# Antibody variants against a polyhydroxyalkanoic acid system protein

The target is a polyhydroxyalkanoic acid system protein from Xanthomonadaceae.

Target sequence: MPDIDIQHSHTMEPQQARAAVQDIADKLTERFGVVCRWDRDTLHFDRSGIEGQIEVAPSSLHVTATLGFLFAAMKGPIESELRRVLDKRFS

Starting antibody Fv, with each chain numbered sequentially: VH: QVQLVQSGAEVKKPGSSVKVSCKASGYTFTFQAINWVRQAPGQGLEYLGIITPGYGYTNYNEKFKGRVTITADKSTSTAYMELSSLRSEDTAVYYCAREVLPPPGTGKYVSVWGQGTMVTVSS VL: DVVMTQSPLSLPVTLGQPASISCRSSQSLVSSNGATFLYWFQQRPGQSPRRLIYQASRRLSGVPDRFSGSGSGTDFTLKISRVEAEDVGVYYCMQDTQGSLTFGQGTKLEIK

The predicted pose of the binder on its target:
């Protein structure tokens, strides 16, 4: 089971949703220092101790992340930030 | 580029404490984790713990059970590792290390380590 | 505790030839979503350690592409395709899974 598992609905067109997820990726990079890359409709993000992805489906997003030992105590803050950014961008 | 500069070598008696400083320069201090690792003479690496200054979180290797405290001072961009109740087996070089946030769009990390601080515990 | 076991512990290599270092963990390092918290470090003589690879196979900035990592589960490998004089040093694997953070014993790479 991933440490963070968020489902978030959306009504955007595919290109709009992808652009919005790229915007989120830029914020994750700024805040958590992750490196982001796309594979088809999935944005992968990782750094030492953090590994995750955002899968873009036609009407939903699926965000999962796994934390190493060094970041385990930050699960709450990271999940809260992810939910905040998703809510703001896809409200 | 980012540098980590540690305080100088220390000689300590058993039962005392040592506080090693690690001053960061370059990128923003608050959003990057600072790790502490030690290496006893002729031995391998041993992890002590981590601080994330912007969030104030710490995690410690359980082996050190209350003897290690890691703190940070954001105003001086300095992290500290304090090891108490020193024993002769705590004689080691102590390192701080961090992952540097890449500039936007580069997609690559740079691993930065301090120069090490020799702590010798002897009677 | 997750025990990390490296082999060989001493690795003499001819300049320009490949080198391979093995790391085995006592437990799987792969999370349920496929993340692998396995790292490789290099410590050159008289220098601080530096991280070369994270998530088993991803190189950090400034690490030459002659270094590659591979593996999954409990078995991992660091390869150097053509050893150069600057590659002399001790190489450590490390795991960063839930509940522990441990290093392997180290592999000393030497030019013979």
């Amino acid at each position: 089971m991933p440490d963070i598992d968020i489902q978030h609905s959306h009504t955007m067109e595919p290109q709009q949703a992808r652009a919005a997820v790229q915007d989120i990726a830029d914020k994750l990079t700024e805040r958590f220092g992750v490196v982001c890359r796309w594979d088809r409709d999935t944005l992968h993000f990782d750094r030492s101790g953090i590994e995750g992805q955002i899968e873009v489906a036609p009407s939903s997003l699926h965000v999962t992340a796994t934390l190493g030992f060094l970041f385990a105590a930050m699960k709450g803050p990271i999940e809260s930030e992810l939910r905040r950014v998703l809510d703001k961008r896809f409200s | 580029q980012v540098q980590l500069v540690q305080s100088g070598a220390e000689v300590k008696k058993p039962g005392s404490s040592v506080k090693v400083s690690c001053k960061a320069s370059g990128y923003t201090f608050t959003f990057q984790a600072i790790n502490w690792v030690r290496q006893a003479p002729g031995q391998g690496l041993e992890y002590l713990g981590i601080i994330t200054p912007g969030y104030g979180y710490t995690n410690y290797n359980e082996k050190f059970k209350g003897r290690v405290t890691i703190t940070a001072d954001k105003s001086t961009s300095t992290a500290y590792m304090e090891l108490s109740s020193l024993r002769s087996e705590d004689t080691a070089v102590y390192y701080c290390a961090r992952e540097v946030l890449p500039p936007p769009g580069t997609g690559k990390y740079v691993s930065v380590w301090g120069q090490g601080t020799m702590v010798t515990v002897s009677s | 505790d997750v025990v990390m076991t490296q082999s060989p512990l001493s690795l003499p290599v001819t300049l320009g030839q490949p080198a391979s270092i093995s790391c085995r963990s006592s437990q799987s390092l792969v999370s349920s979503n496929g993340a692998t918290f396995l790292y490789w470090f290099q410590q050159r003589p008289g220098q601080s350690p530096r991280r070369l690879i994270y998530q088993a196979s991803r190189r950090l900035s400034g690490v030459p592409d002659r270094f590659s990592g591979s593996g999954s589960g409990t078995d991992f490998t660091l390869k150097i395709s053509r050893v150069e004089a600057e590659d002399v040093g001790v190489y450590y694997c490390m795991q960063d899974t839930q509940g522990s953070l441990t290093f392997g014993q180290g592999t000393k790479l030497e030019i013979k």

All structures and binding effects described here are computed predictions, not laboratory measurements.

## CDR-H3 and the contacts around target T66–L70

Problem: Suppose VH L101P is introduced into CDR-H3. What happens to binding?

Solution: Little change is predicted. Proline rests against target G33 just as leucine does, although VL L101 loses its contact with target F69. The starting design remains the reference against which candidates are judged.

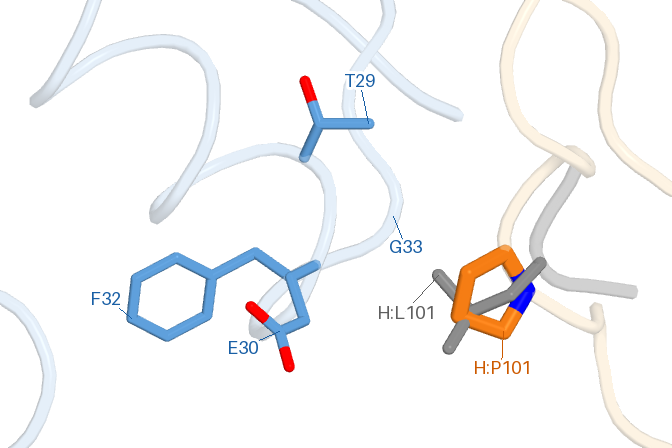
VH L101P beside target T29, E30, F32 and G33, with the old side chain gray, the new one orange and target residues blue. Here and below, any dashes link polar atoms that lie close in one sampled model; some don't hold up in repeat predictions, and the text doesn't count them.

Problem: Might the VL G99H candidate be expected to bind more poorly?

Solution: No; predicted binding is similar. Glycine and histidine both only graze target F69 from CDR-L3, so the added ring appears to contribute little. The reference keeps glycine.

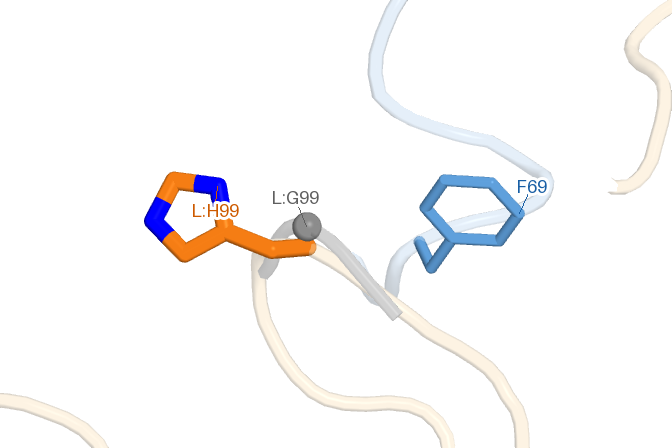
VL G99H near target F69.

Problem: How would you rate VL F37L as an edit to the binder?

Solution: Harmful to binding, the prediction says. In CDR-L1, phenylalanine lies across target G49, E51, T66, L67 and G68. The leucine candidate cannot be placed reliably, so its contacts are unknown. A flat ring plausibly covers the exposed backbone of glycines better than a smaller, branched side chain, and phenylalanine stays.

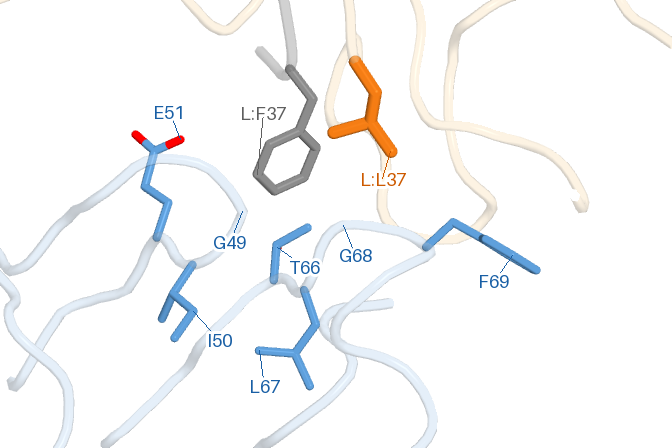
VL F37L with target G49–E51 and T66–F69.

Problem: How would you characterise the impact of VH P102Q on the bound state?

Solution: The modelled bound state is about as stable as before. This CDR-H3 proline only brushes target G33, and glutamine finds no lasting partner, so little seems to be at stake. The edit is set aside.

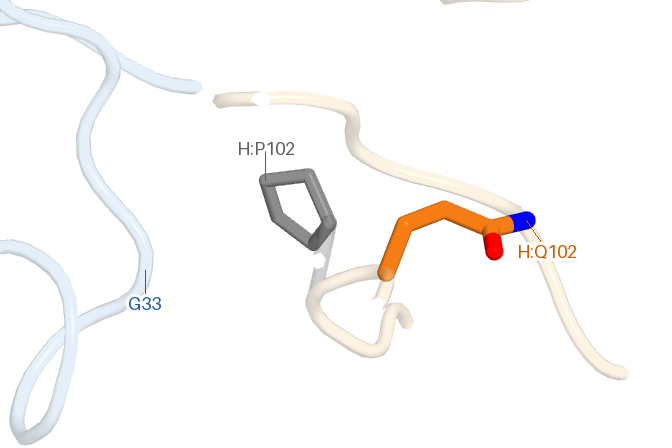
VH P102Q next to target G33.

Problem: Suppose VH I50P is made in CDR-H2. How does binding respond?

Solution: It is expected to weaken. Isoleucine makes a hydrophobic contact with target L70, while the proline candidate has no dependable pose. Proline is shorter and constrains the backbone, so it may both lose that contact and distort its surroundings. Isoleucine is retained.

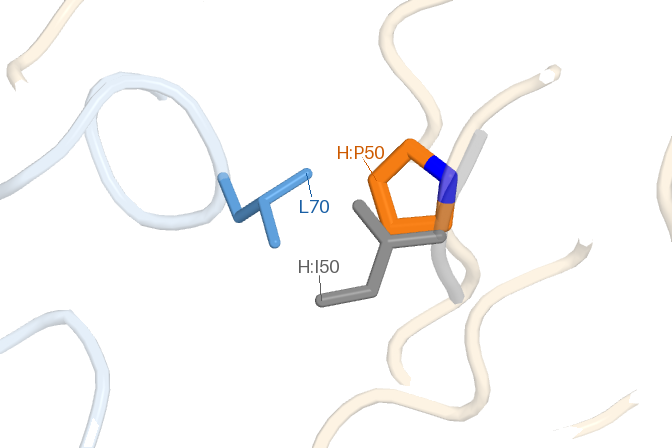
VH I50P, overlaid on the reference pose, with target L70.

Problem: Might VH G107R make the antibody bind more poorly?

Solution: No; computed binding is much the same. Arginine packs against target V35, which the CDR-H3 glycine scarcely reaches, but an extra contact need not bring a net benefit. The reference is unchanged.

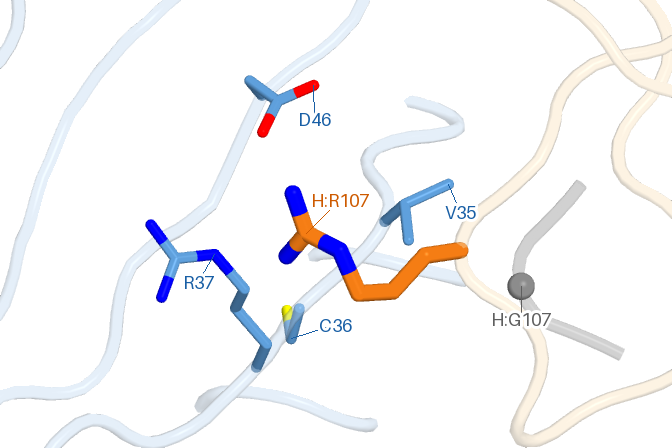
VH G107R with target V35, C36, R37 and D46.

## Around target R47 and S48

Problem: What rating would you give VH E99D for binding?

Solution: Beneficial, according to the prediction. Glutamate at this CDR-H3 position only skims target R47 and S48. Aspartate hydrogen-bonds to target S48, and VL R51 gains packing against the same serine. Since the charge is unchanged, the shorter side chain probably positions its carboxylate better. This candidate becomes the reference.

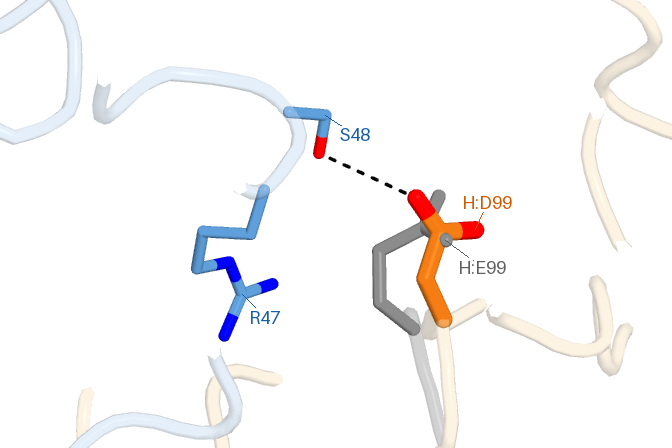
VH E99D beside target R47 and S48.

Problem: What impact does VH Y109N have on the bound state?

Solution: It is predicted to be strongly destabilised. The CDR-H3 tyrosine leans on target V35 and R47; with asparagine, the binding pose is uncertain. A small polar amide is presumably a poor partner for valine and the hydrocarbon stretch of arginine. The edit is dropped.

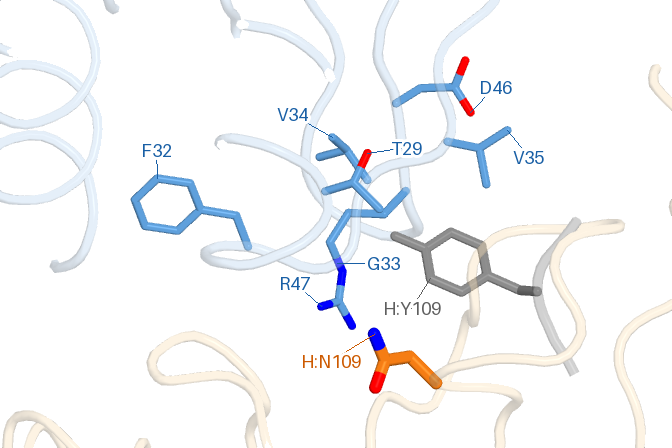
VH Y109N, overlaid on the reference pose, among target residues including G33, V35 and R47.

Problem: Suppose the reference receives VH D99Y. What becomes of binding?

Solution: It is predicted to weaken greatly. Tyrosine removes the carboxylate that bonds to target S48, and no trustworthy pose emerges. With aspartate also preferred to glutamate, this site seems to suit a short polar side chain and may lack room for a ring. Aspartate stays.

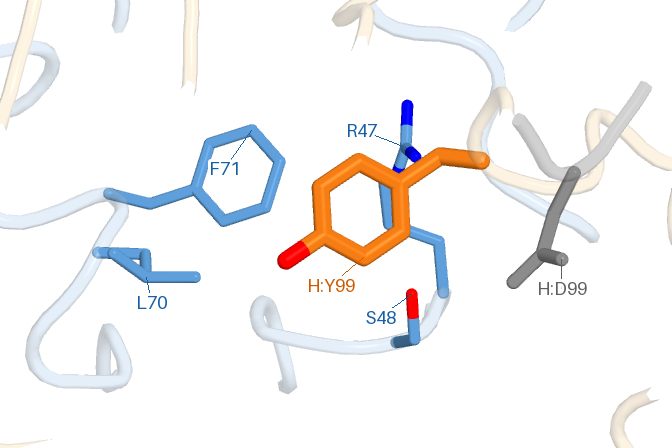
VH D99Y, overlaid on the reference pose, with target R47, S48, L70 and F71.

Problem: Would you expect the VL Y54W candidate to bind more poorly?

Solution: Yes, much poorer binding is expected. This framework tyrosine hydrogen-bonds to target D46 and packs along target D46, R47 and S48. The tryptophan candidate's contacts are unresolved, but the missing hydroxyl and wider ring could both spoil that fit. The reference keeps tyrosine.

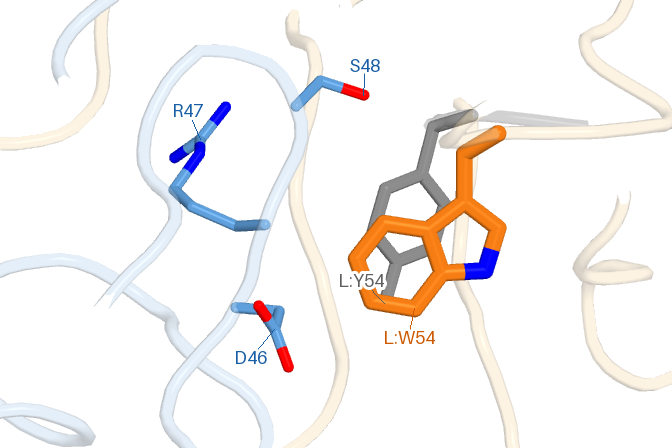
VL Y54W alongside target D46, R47 and S48.

## The target's F69 loop and N-terminal end

Problem: How would you rate the effect of VL S100R on binding?

Solution: It is predicted to be harmful. The CDR-L3 serine hardly meets target F69, and the arginine candidate cannot be positioned with confidence, so the contacts do not explain the loss. Serine remains.

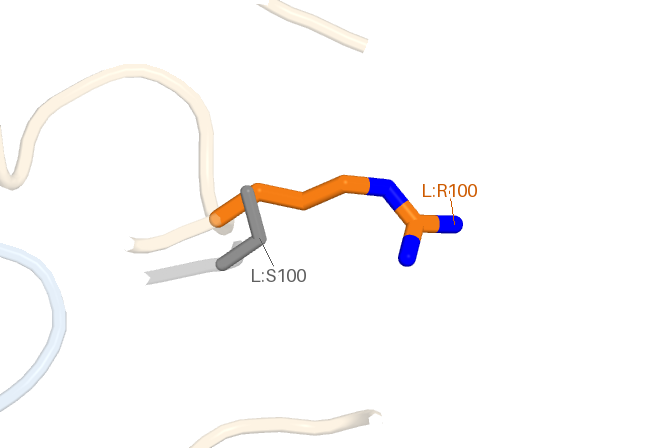
VL S100R, with no target residue near enough to be shown.

Problem: How would you describe the bound state after VH N59W?

Solution: It is computed to be far less stable. In CDR-H2, asparagine hydrogen-bonds to the backbone of target F69 and sits against target F69 and L70. Tryptophan yields no reliable pose, perhaps because its bulk cannot fit where a compact amide approaches the backbone. The edit is not kept.

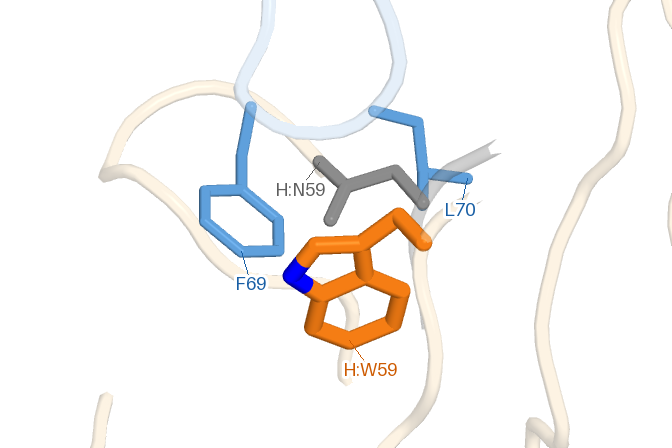
VH N59W, overlaid on the reference pose, with target F69 and L70.

Problem: Suppose VL N33D is placed in CDR-L1. What happens to binding?

Solution: A large loss is predicted. Asparagine hydrogen-bonds to the backbone of target M1 and touches target M1, P2 and T66, whereas aspartate's placement is uncertain. The two are similar in size, so the likely causes are the lost hydrogen-bond donor or the new negative charge near target D3. Asparagine is retained.

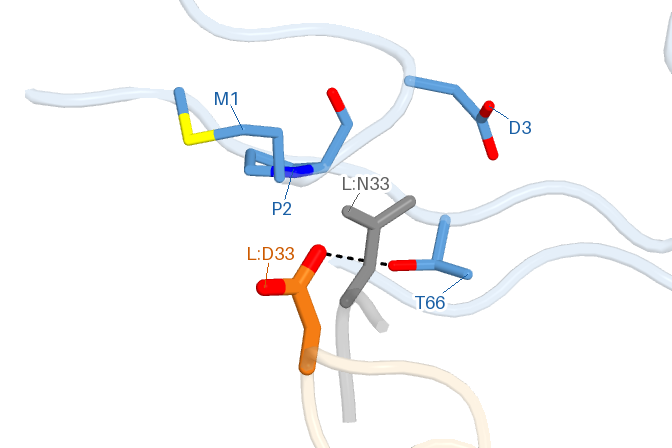
VL N33D with target M1, P2, D3 and T66.

## The VH loops facing target T29–V35

Problem: Might VH L101P bind more poorly than the reference, now that both carry VH E99D?

Solution: No; it is expected to bind better. Leucine contacts target T29 and G33. Proline keeps only the latter contact, but neighbouring VH P102 now packs against target V35, possibly because the stiffer loop settles differently. The same edit is neutral in the starting design, so its value seems to depend on context. The reference now carries VH E99D/L101P.

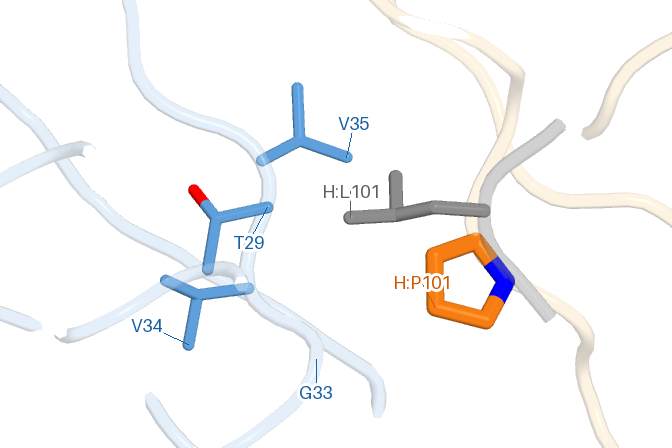
VH L101P with target T29, G33, V34 and V35.

Problem: How does VH Y109L rate as an edit?

Solution: Highly beneficial to predicted binding. Leucine gives up tyrosine's packing and backbone hydrogen bond with target G33 but still meets target V35 and R47. Elsewhere, VH N59 gains packing with target F69, VH P101 reaches target T29, and VL Q55 hydrogen-bonds to target E51, while VH P102 leaves target V35.

Considered alongside asparagine, this suggests that the position needs nonpolar bulk, and that something smaller than tyrosine may let other residues settle closer. This candidate becomes the reference.

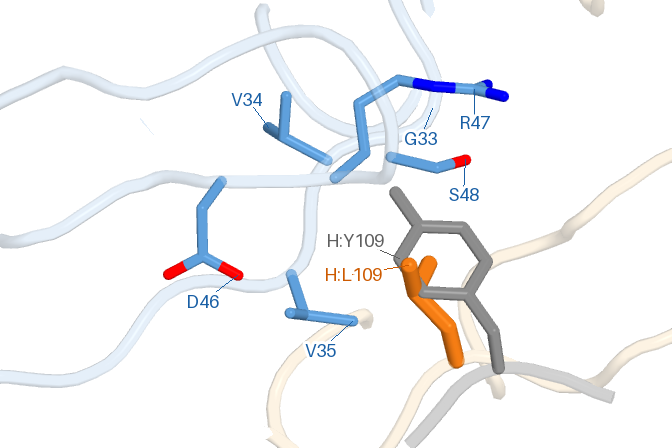
VH Y109L with target G33–V35 and D46–S48.

Problem: How would you characterise the effect of VH Y55A on the bound state?

Solution: The modelled complex is greatly destabilised. The CDR-H2 tyrosine lies against target F32 and M74, while alanine holds no consistent contact. A methyl group is probably too short to cover this hydrophobic patch. Tyrosine stays.

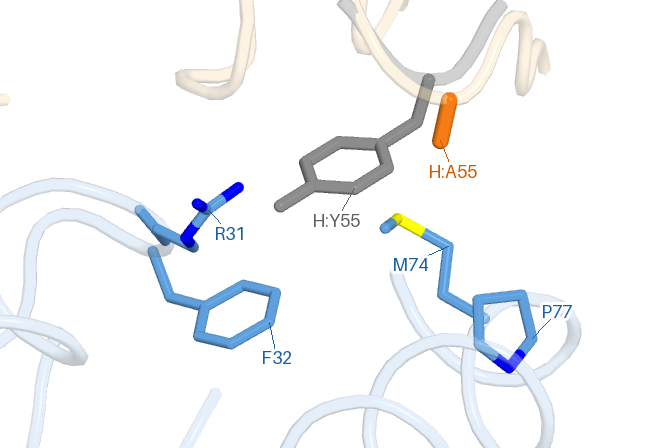
VH Y55A with target R31, F32, M74 and P77.

Problem: Suppose VH F31P is introduced into CDR-H1. How does binding fare?

Solution: Hardly any change is expected. Phenylalanine packs against target R31, whereas proline only grazes target E30 and R31. VH Q32 gains a contact with target G33, which may offset the loss. The reference stands.

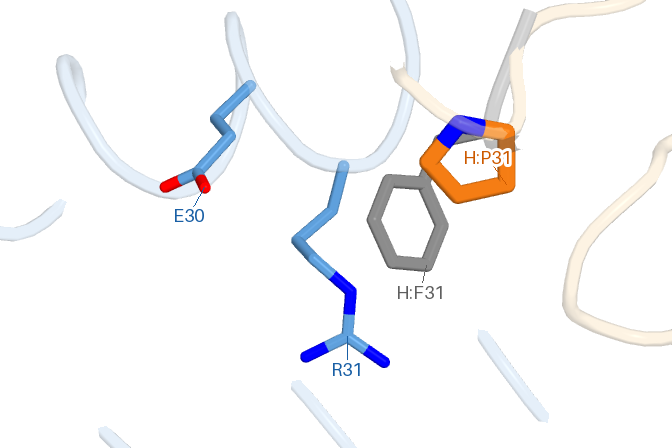
VH F31P near target E30 and R31.

## The interface as a whole

The best design carries VH E99D/L101P/Y109L with VL unchanged, and is predicted to bind far better than the start.

Its sequence: VH: QVQLVQSGAEVKKPGSSVKVSCKASGYTFTFQAINWVRQAPGQGLEYLGIITPGYGYTNYNEKFKGRVTITADKSTSTAYMELSSLRSEDTAVYYCARDVPPPPGTGKLVSVWGQGTMVTVSS VL: DVVMTQSPLSLPVTLGQPASISCRSSQSLVSSNGATFLYWFQQRPGQSPRRLIYQASRRLSGVPDRFSGSGSGTDFTLKISRVEAEDVGVYYCMQDTQGSLTFGQGTKLEIK

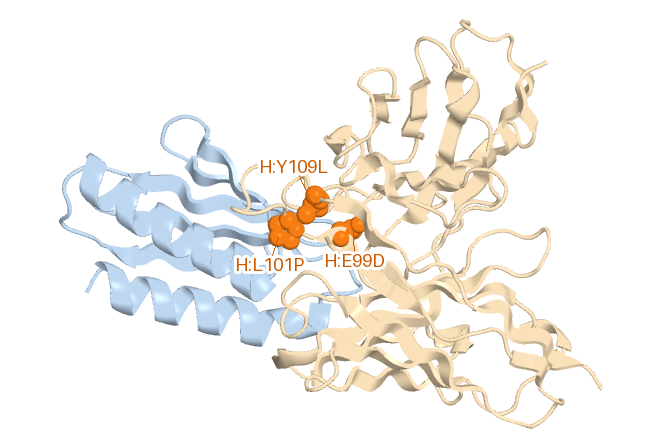
The whole complex, with the target pale blue, the binder pale orange and the side chains of VH E99D/L101P/Y109L as orange spheres.

In CDR-H3, the predictions favor a short acid, VH D99, at target S48 and a medium-sized nonpolar side chain, VH L109, against target V35 and R47. With the aspartate in place, they also favor VH P101 beside target G33.

Around that loop, they favor keeping three aromatic rings: VL F37 over target G49 and G68, VL Y54 along target D46–S48, and VH Y55 on target F32 and M74. They also prefer hydrophobic VH I50 at target L70 and F71, and two neutral amides, VH N59 at the backbone of target F69 and VL N33 by target P2 and T66.

The edits tried at VH 31, 102 and 107 and at VL 99 make little predicted difference. The predictions argue against shrinking VL F37 or VH Y55, putting large rings at VH 59 or 99, and widening VL Y54 to tryptophan. They likewise disfavor proline at VH 50, a small polar residue at VH 109, an acid at VL 33 and arginine at VL 100.